The target is elongation factor Tu from Luteimonas, the protein that delivers aminoacyl-tRNA to the ribosome; the sequence used here may cover just one domain. The site is made mostly of loops, with a few strand residues, and mixes aromatic and charged side chains.

Target sequence: MRADIRACVHLRAQSEGGRRSAVFNHYRPNVRFLGTDGEAVATALCALRFDAEGPVEPGSTVAAHLKCEAPVALEDGSAFVLVEGGRDVGGGVVVLPPA

Starting sequence of the 94-residue minibinder: MRSFEQKFKDLEDLYVELERAFREGTLTREKLLRILEEVKEIAGEVPGMESVIDKERGTVTFDGETFDYRNPAKSADVALSRIQDVLAAVYRNQ

All structures and binding outcomes here are computational estimates, and none has been measured. The starting design has no reliably modelled position on the target. Each variant is compared with the parent sequence, meaning the best design up to that point, and every substitution is in the binder.

Tyr91Phe, in helix 3, is predicted to be tolerated, with no real change, and is not kept. It removes the hydroxyl and retains the ring. Neither version settles convincingly on the target, so there are no contacts to compare.

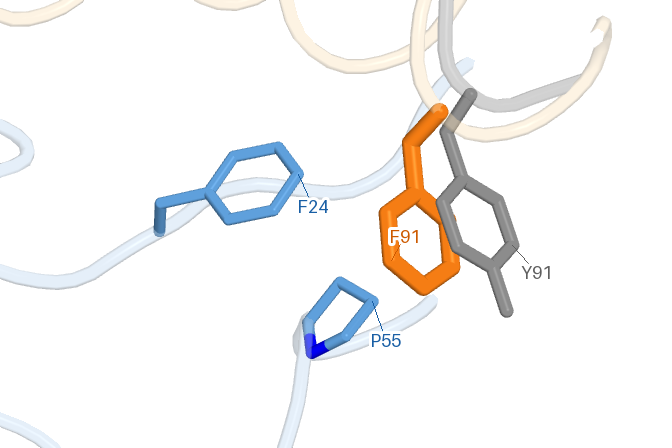
Tyr91Phe near target Phe24 and Pro55, with the parent overlaid on the variant's pose, the old side chain in gray, the new one in orange and target residues in blue. The close-ups each come from a single predicted structure, whose polar contacts are dashed; only those that persist from model to model count as bonds in the text.

Tyr91Leu is predicted to be damaging. A smaller, branched side chain replaces the aromatic ring, but the binder's placement is still uncertain and contacts cannot explain the loss.

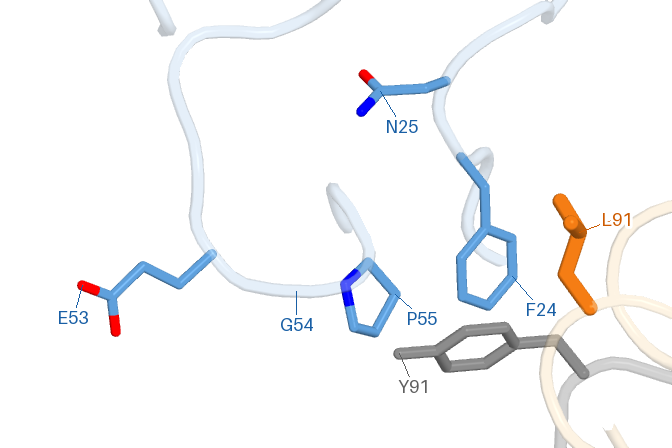
Tyr91Leu with target Phe24, Asn25 and Pro55.

Glu65Lys, in strand 3, is also predicted to be damaging. It turns a negative charge positive, though without a dependable model of either complex the effect cannot be tied to a target residue.

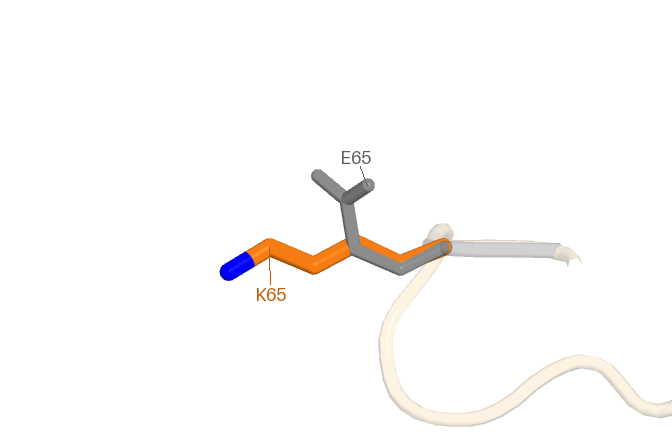
Glu65Lys, with the parent overlaid on the variant's pose and no target residue near enough to show.

Arg23His, in helix 1, is predicted to be advantageous and enters the parent sequence. The binder now takes up a defined position, with His23 resting against target Glu69 and hydrogen bonding to it. The compact imidazole may fit here better than a long, flexible arginine, although there are no trustworthy arginine contacts for comparison.

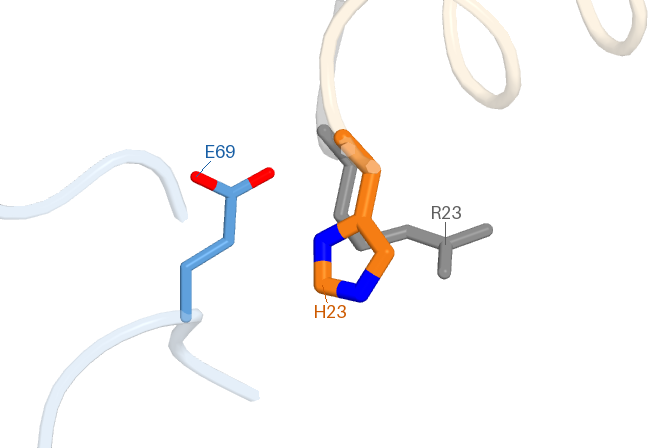
Arg23His beside target Glu69, with the parent overlaid on the variant's pose.

Ser81Leu, in helix 3, is predicted to be strongly advantageous and is carried forward. Serine touches target Glu84 and hydrogen bonds to it; leucine gives up the bond, keeps the contact and also reaches target Tyr27. Along the same helix, binder Asp77, Gln84 and Ala88 gain contacts with target Leu45, Phe24 and Ala22, respectively. In helix 1, binder Tyr15 loses a hydrogen bond to the backbone of target Arg28 and binder His23 no longer lies against target Glu69, while a likely repulsion between that glutamate and binder Glu19 disappears. The larger nonpolar side chain probably helps seat helix 3 on the target's aromatic loop.

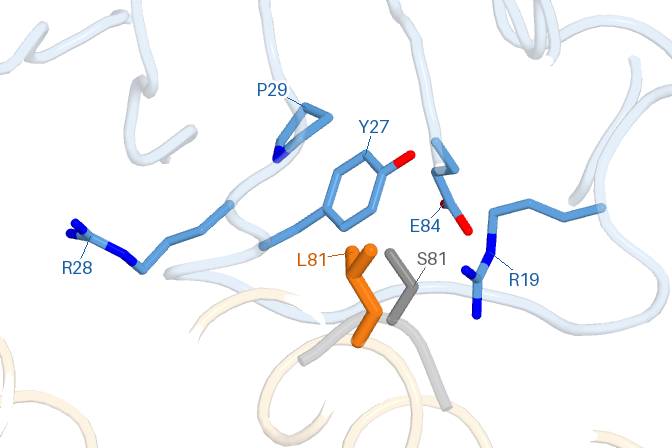
Ser81Leu among target Tyr27, Arg28 and Glu84.

Together, Phe8Met, Tyr15His and Phe22Asp in helix 1 are predicted to be strongly advantageous, and all three join the parent sequence. Binder positions 8 and 15 keep their respective partners, target Phe24 and His26. Position 22 trades a nonpolar contact with target Leu45 for a salt bridge to target Arg28, which binder Glu19 stops touching and pairing with. Binder His23 regains its packing and hydrogen bond with target Glu69. Asp22 may be a better placed partner for the arginine, but no single substitution can be credited.

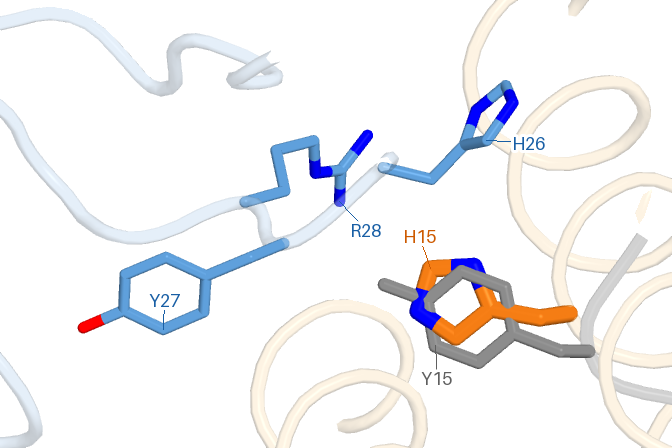
Tyr15His with target His26, Tyr27 and Arg28.

Combining Thr59Val in strand 2 with Gln84Tyr and Tyr91Ile in helix 3 is predicted to be severely damaging. In the parent sequence, Thr59 has no consistent target contact, Gln84 hydrogen bonds to the backbone of target Phe24 and lies against Phe24 and Tyr27, and Tyr91 meets target Phe24 and Pro55. The variant has no reliable placement. The helix 3 substitutions are the likelier causes, though their effects cannot be separated.

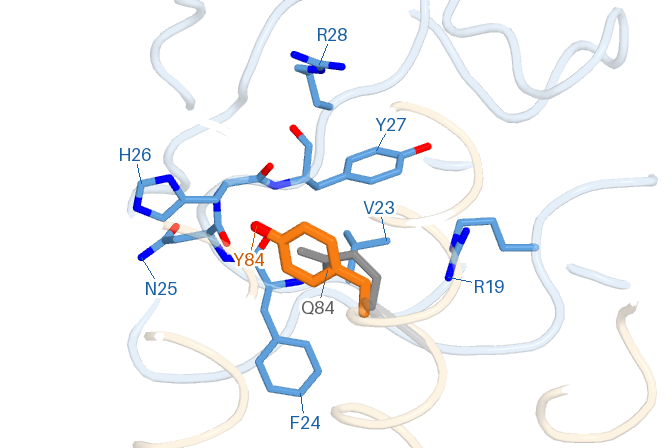
Gln84Tyr overlaid on the parent's pose, near target Phe24, His26 and Tyr27.

Leu81Ser, a return to the starting residue, is predicted to be strongly damaging. Serine still touches target Glu84 but not Tyr27. Binder Glu19 also loses its hydrogen bond to target His26, while binder Glu65 gains packing against target Arg20. The result supports the idea that nonpolar contact with target Tyr27 matters.

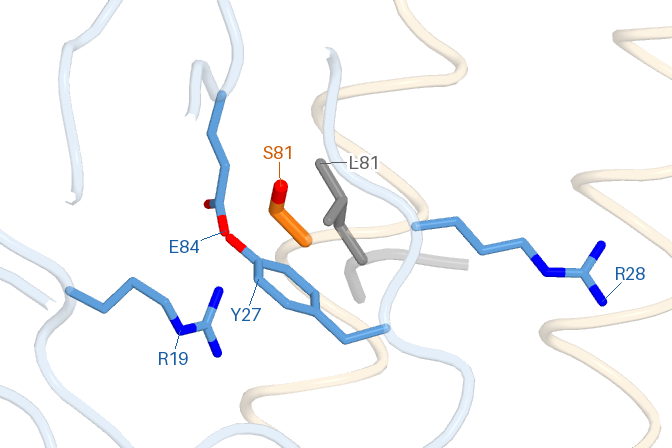
Leu81Ser with target Tyr27, Arg28 and Glu84.

For Gln84Ile, the predicted effect is severely damaging, and the binder no longer has a well-defined position. Isoleucine cannot make glutamine's side-chain hydrogen bond to the backbone of target Phe24, and its branch close to the helix may also fit poorly.

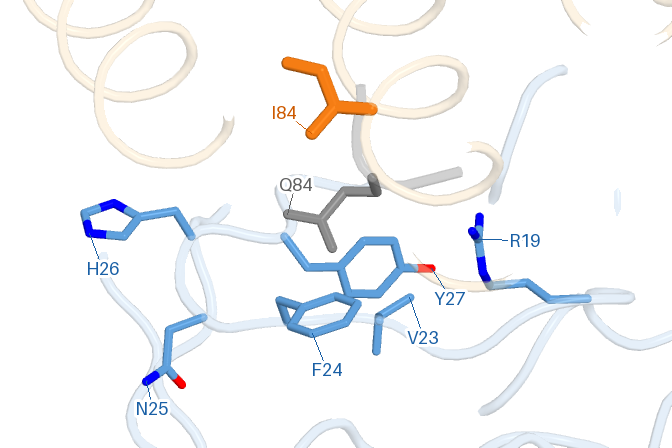
Gln84Ile overlaid on the parent's pose, near target Phe24, Asn25 and Tyr27.

Gln84His is likewise predicted to be strongly damaging. Histidine retains the backbone hydrogen bond and the packing with target Phe24 and Tyr27, so local contacts do not explain the result. Farther away, binder His23 loses its hold on target Glu69, which may mean that the ring shifts how the binder sits.

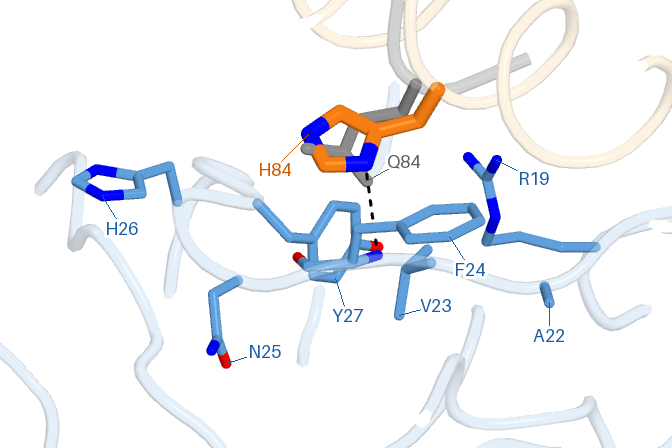
Gln84His with target Phe24, His26 and Tyr27.

Gln84Leu is predicted to be severely damaging as well, leaving the binder's placement uncertain. Leucine is close to glutamine in size but has no amide, which suggests that filling the space is not enough. Both the polarity and the shape of glutamine seem to count.

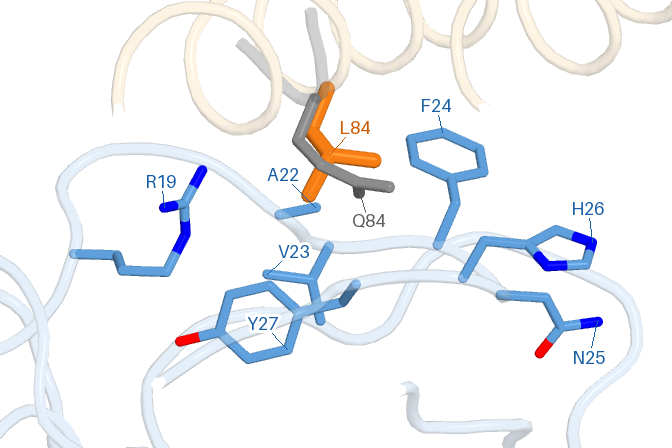
Gln84Leu with target Phe24, Asn25 and Tyr27.

A variant carrying Glu65Gln, Leu80Trp and Leu81Ile is predicted to be severely damaging. In the parent sequence, Glu65 forms a salt bridge with target Arg20, Leu80 in helix 3 leans on target Arg28, and Leu81 covers target Tyr27 and Glu84. No dependable complex emerges for the variant. A bulky tryptophan or a beta-branched isoleucine could disturb the fit of helix 3, but neither is tested alone.

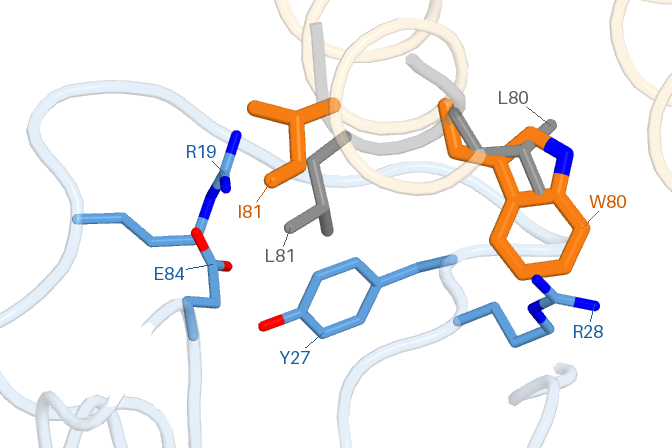
Leu80Trp and Leu81Ile overlaid on the parent's pose, near target Tyr27, Arg28 and Glu84.

Glu65Gln alone is predicted to be tolerated, leaving the design about level with the parent sequence, which stays unchanged. The salt bridge to target Arg20 dwindles to a glancing contact. That charge pair therefore appears dispensable, and the preceding loss more likely involves binder position 80, 81 or both.

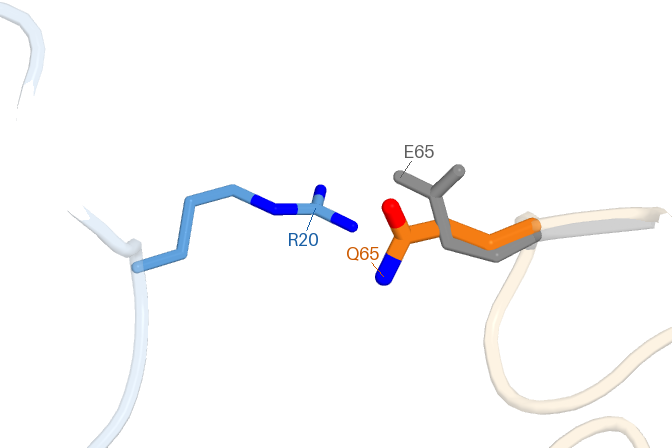
Glu65Gln beside target Arg20.

Met8Gln and Glu19Asp in helix 1, made with Leu87Val in helix 3, are predicted to be strongly damaging. Gln8 only grazes target Phe24, and binder Gln84 stops packing against it, although Val87 stays in contact. Position 19 swaps its hydrogen bond to target His26 for a salt bridge with target Arg28, and now sits near the like charge of target Glu69, to which binder His23 loses its hydrogen bond. New interactions of binder Glu12 with target His26 and binder Asp77 with target Arg28 do not compensate. Poorer coverage of target Phe24 and charge repulsion are both plausible causes.

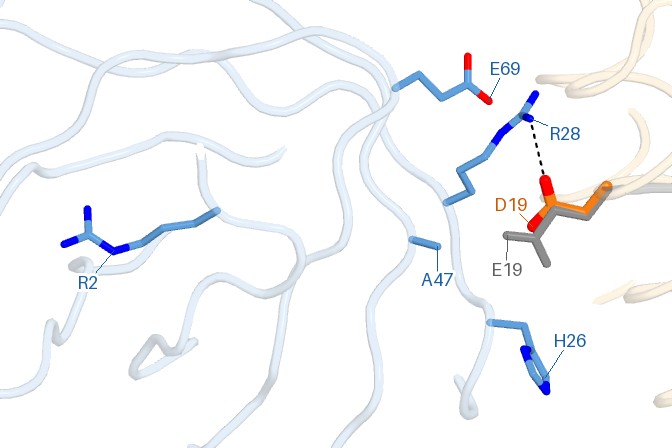
Glu19Asp among target His26, Arg28 and Glu69.

The combination of Met8Gln, Gln84Asp and Tyr91Trp is also predicted to be strongly damaging. Gln8 makes no lasting target contact. Asp84 still touches target Phe24 but hydrogen bonds to target His26 in place of the Phe24 backbone. Trp91 keeps tyrosine's partners and adds target Gly54, and binder Ala88 reaches target Phe24. Meanwhile, binder Glu19 loses its bond to target His26, and binder His23 parts from target Glu69. The added packing apparently cannot offset the losses, though the damage cannot be assigned to one substitution.

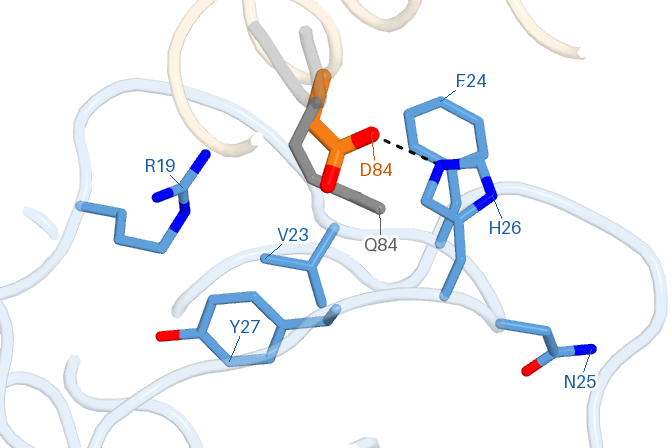
Gln84Asp with target Phe24, Asn25 and His26.

Leu81Phe is predicted to be tolerated, with no clear gain, and is not kept. The ring preserves the contacts with target Tyr27 and Glu84 and extends to target Pro29. Binder Glu12 takes over from Glu19 in hydrogen bonding to target His26, while binder Glu19 comes to rest against target Arg28. This position seems to accept either large hydrophobic side chain.

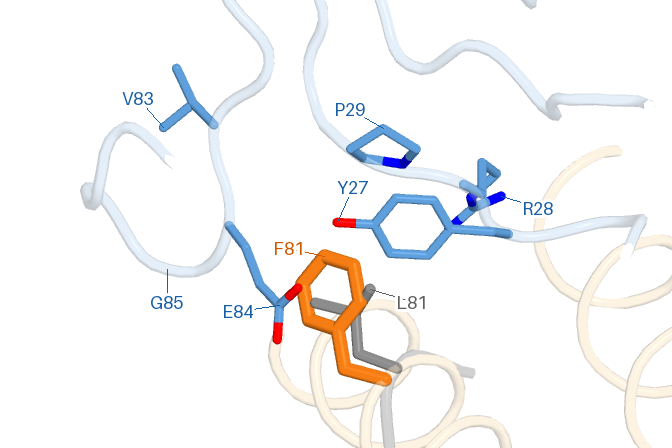
Leu81Phe with target Tyr27, Pro29 and Glu84.

Leu87Glu is predicted to be severely damaging. Glutamate still lies against target Phe24, and binder Gln84 gains a hydrogen bond to the backbone of target Asn25, but binder His23 loses contact with target Glu69. Placing a carboxylate against a nonpolar ring probably costs it favorable interactions with water.

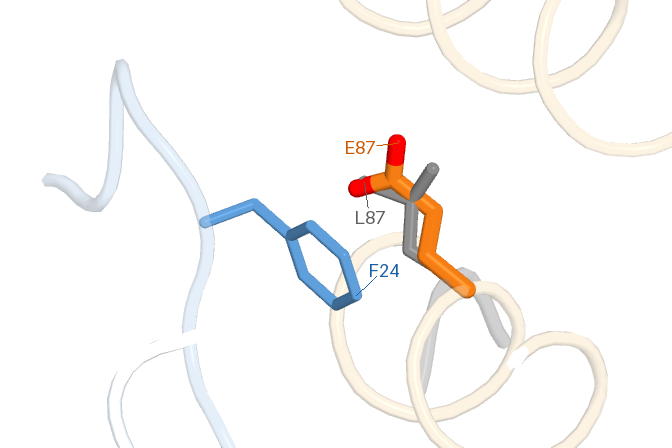
Leu87Glu beside target Phe24.

The best design overall carries Phe8Met, Tyr15His, Phe22Asp, Arg23His and Ser81Leu. It is predicted to be far better than the starting design, and its interface is modelled with confidence.

Final sequence: MRSFEQKMKDLEDLHVELERADHEGTLTREKLLRILEEVKEIAGEVPGMESVIDKERGTVTFDGETFDYRNPAKSADVALLRIQDVLAAVYRNQ

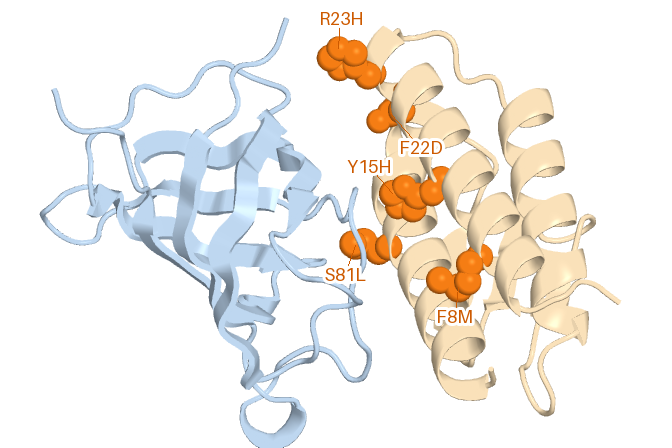
The whole final complex, with the target in pale blue, the binder in pale orange and the side chains that differ from the start as orange spheres.

The predictions favor a binder that sets helices 1 and 3 around the target loop from Phe24 to Arg28. The clearest preferences are for leucine or phenylalanine at binder position 81, against target Tyr27, and for glutamine at binder position 84, bonded to the backbone of target Phe24. Binder Met8, Leu87 and Tyr91 give that phenylalanine largely nonpolar surroundings, while binder His15, Val16 and Glu19 meet target His26.

Around this core, the favored design pairs binder Asp22 with target Arg28 and binder His23 with target Glu69. Binder Asp63 and Asp85 form salt bridges with target Arg20 and Arg19, respectively, though neither is tested by substitution, and binder position 65 can be glutamate or glutamine. The predictions argue against serine at binder position 81, against replacing Gln84 with an aliphatic residue or even histidine, and against a negative charge at position 87.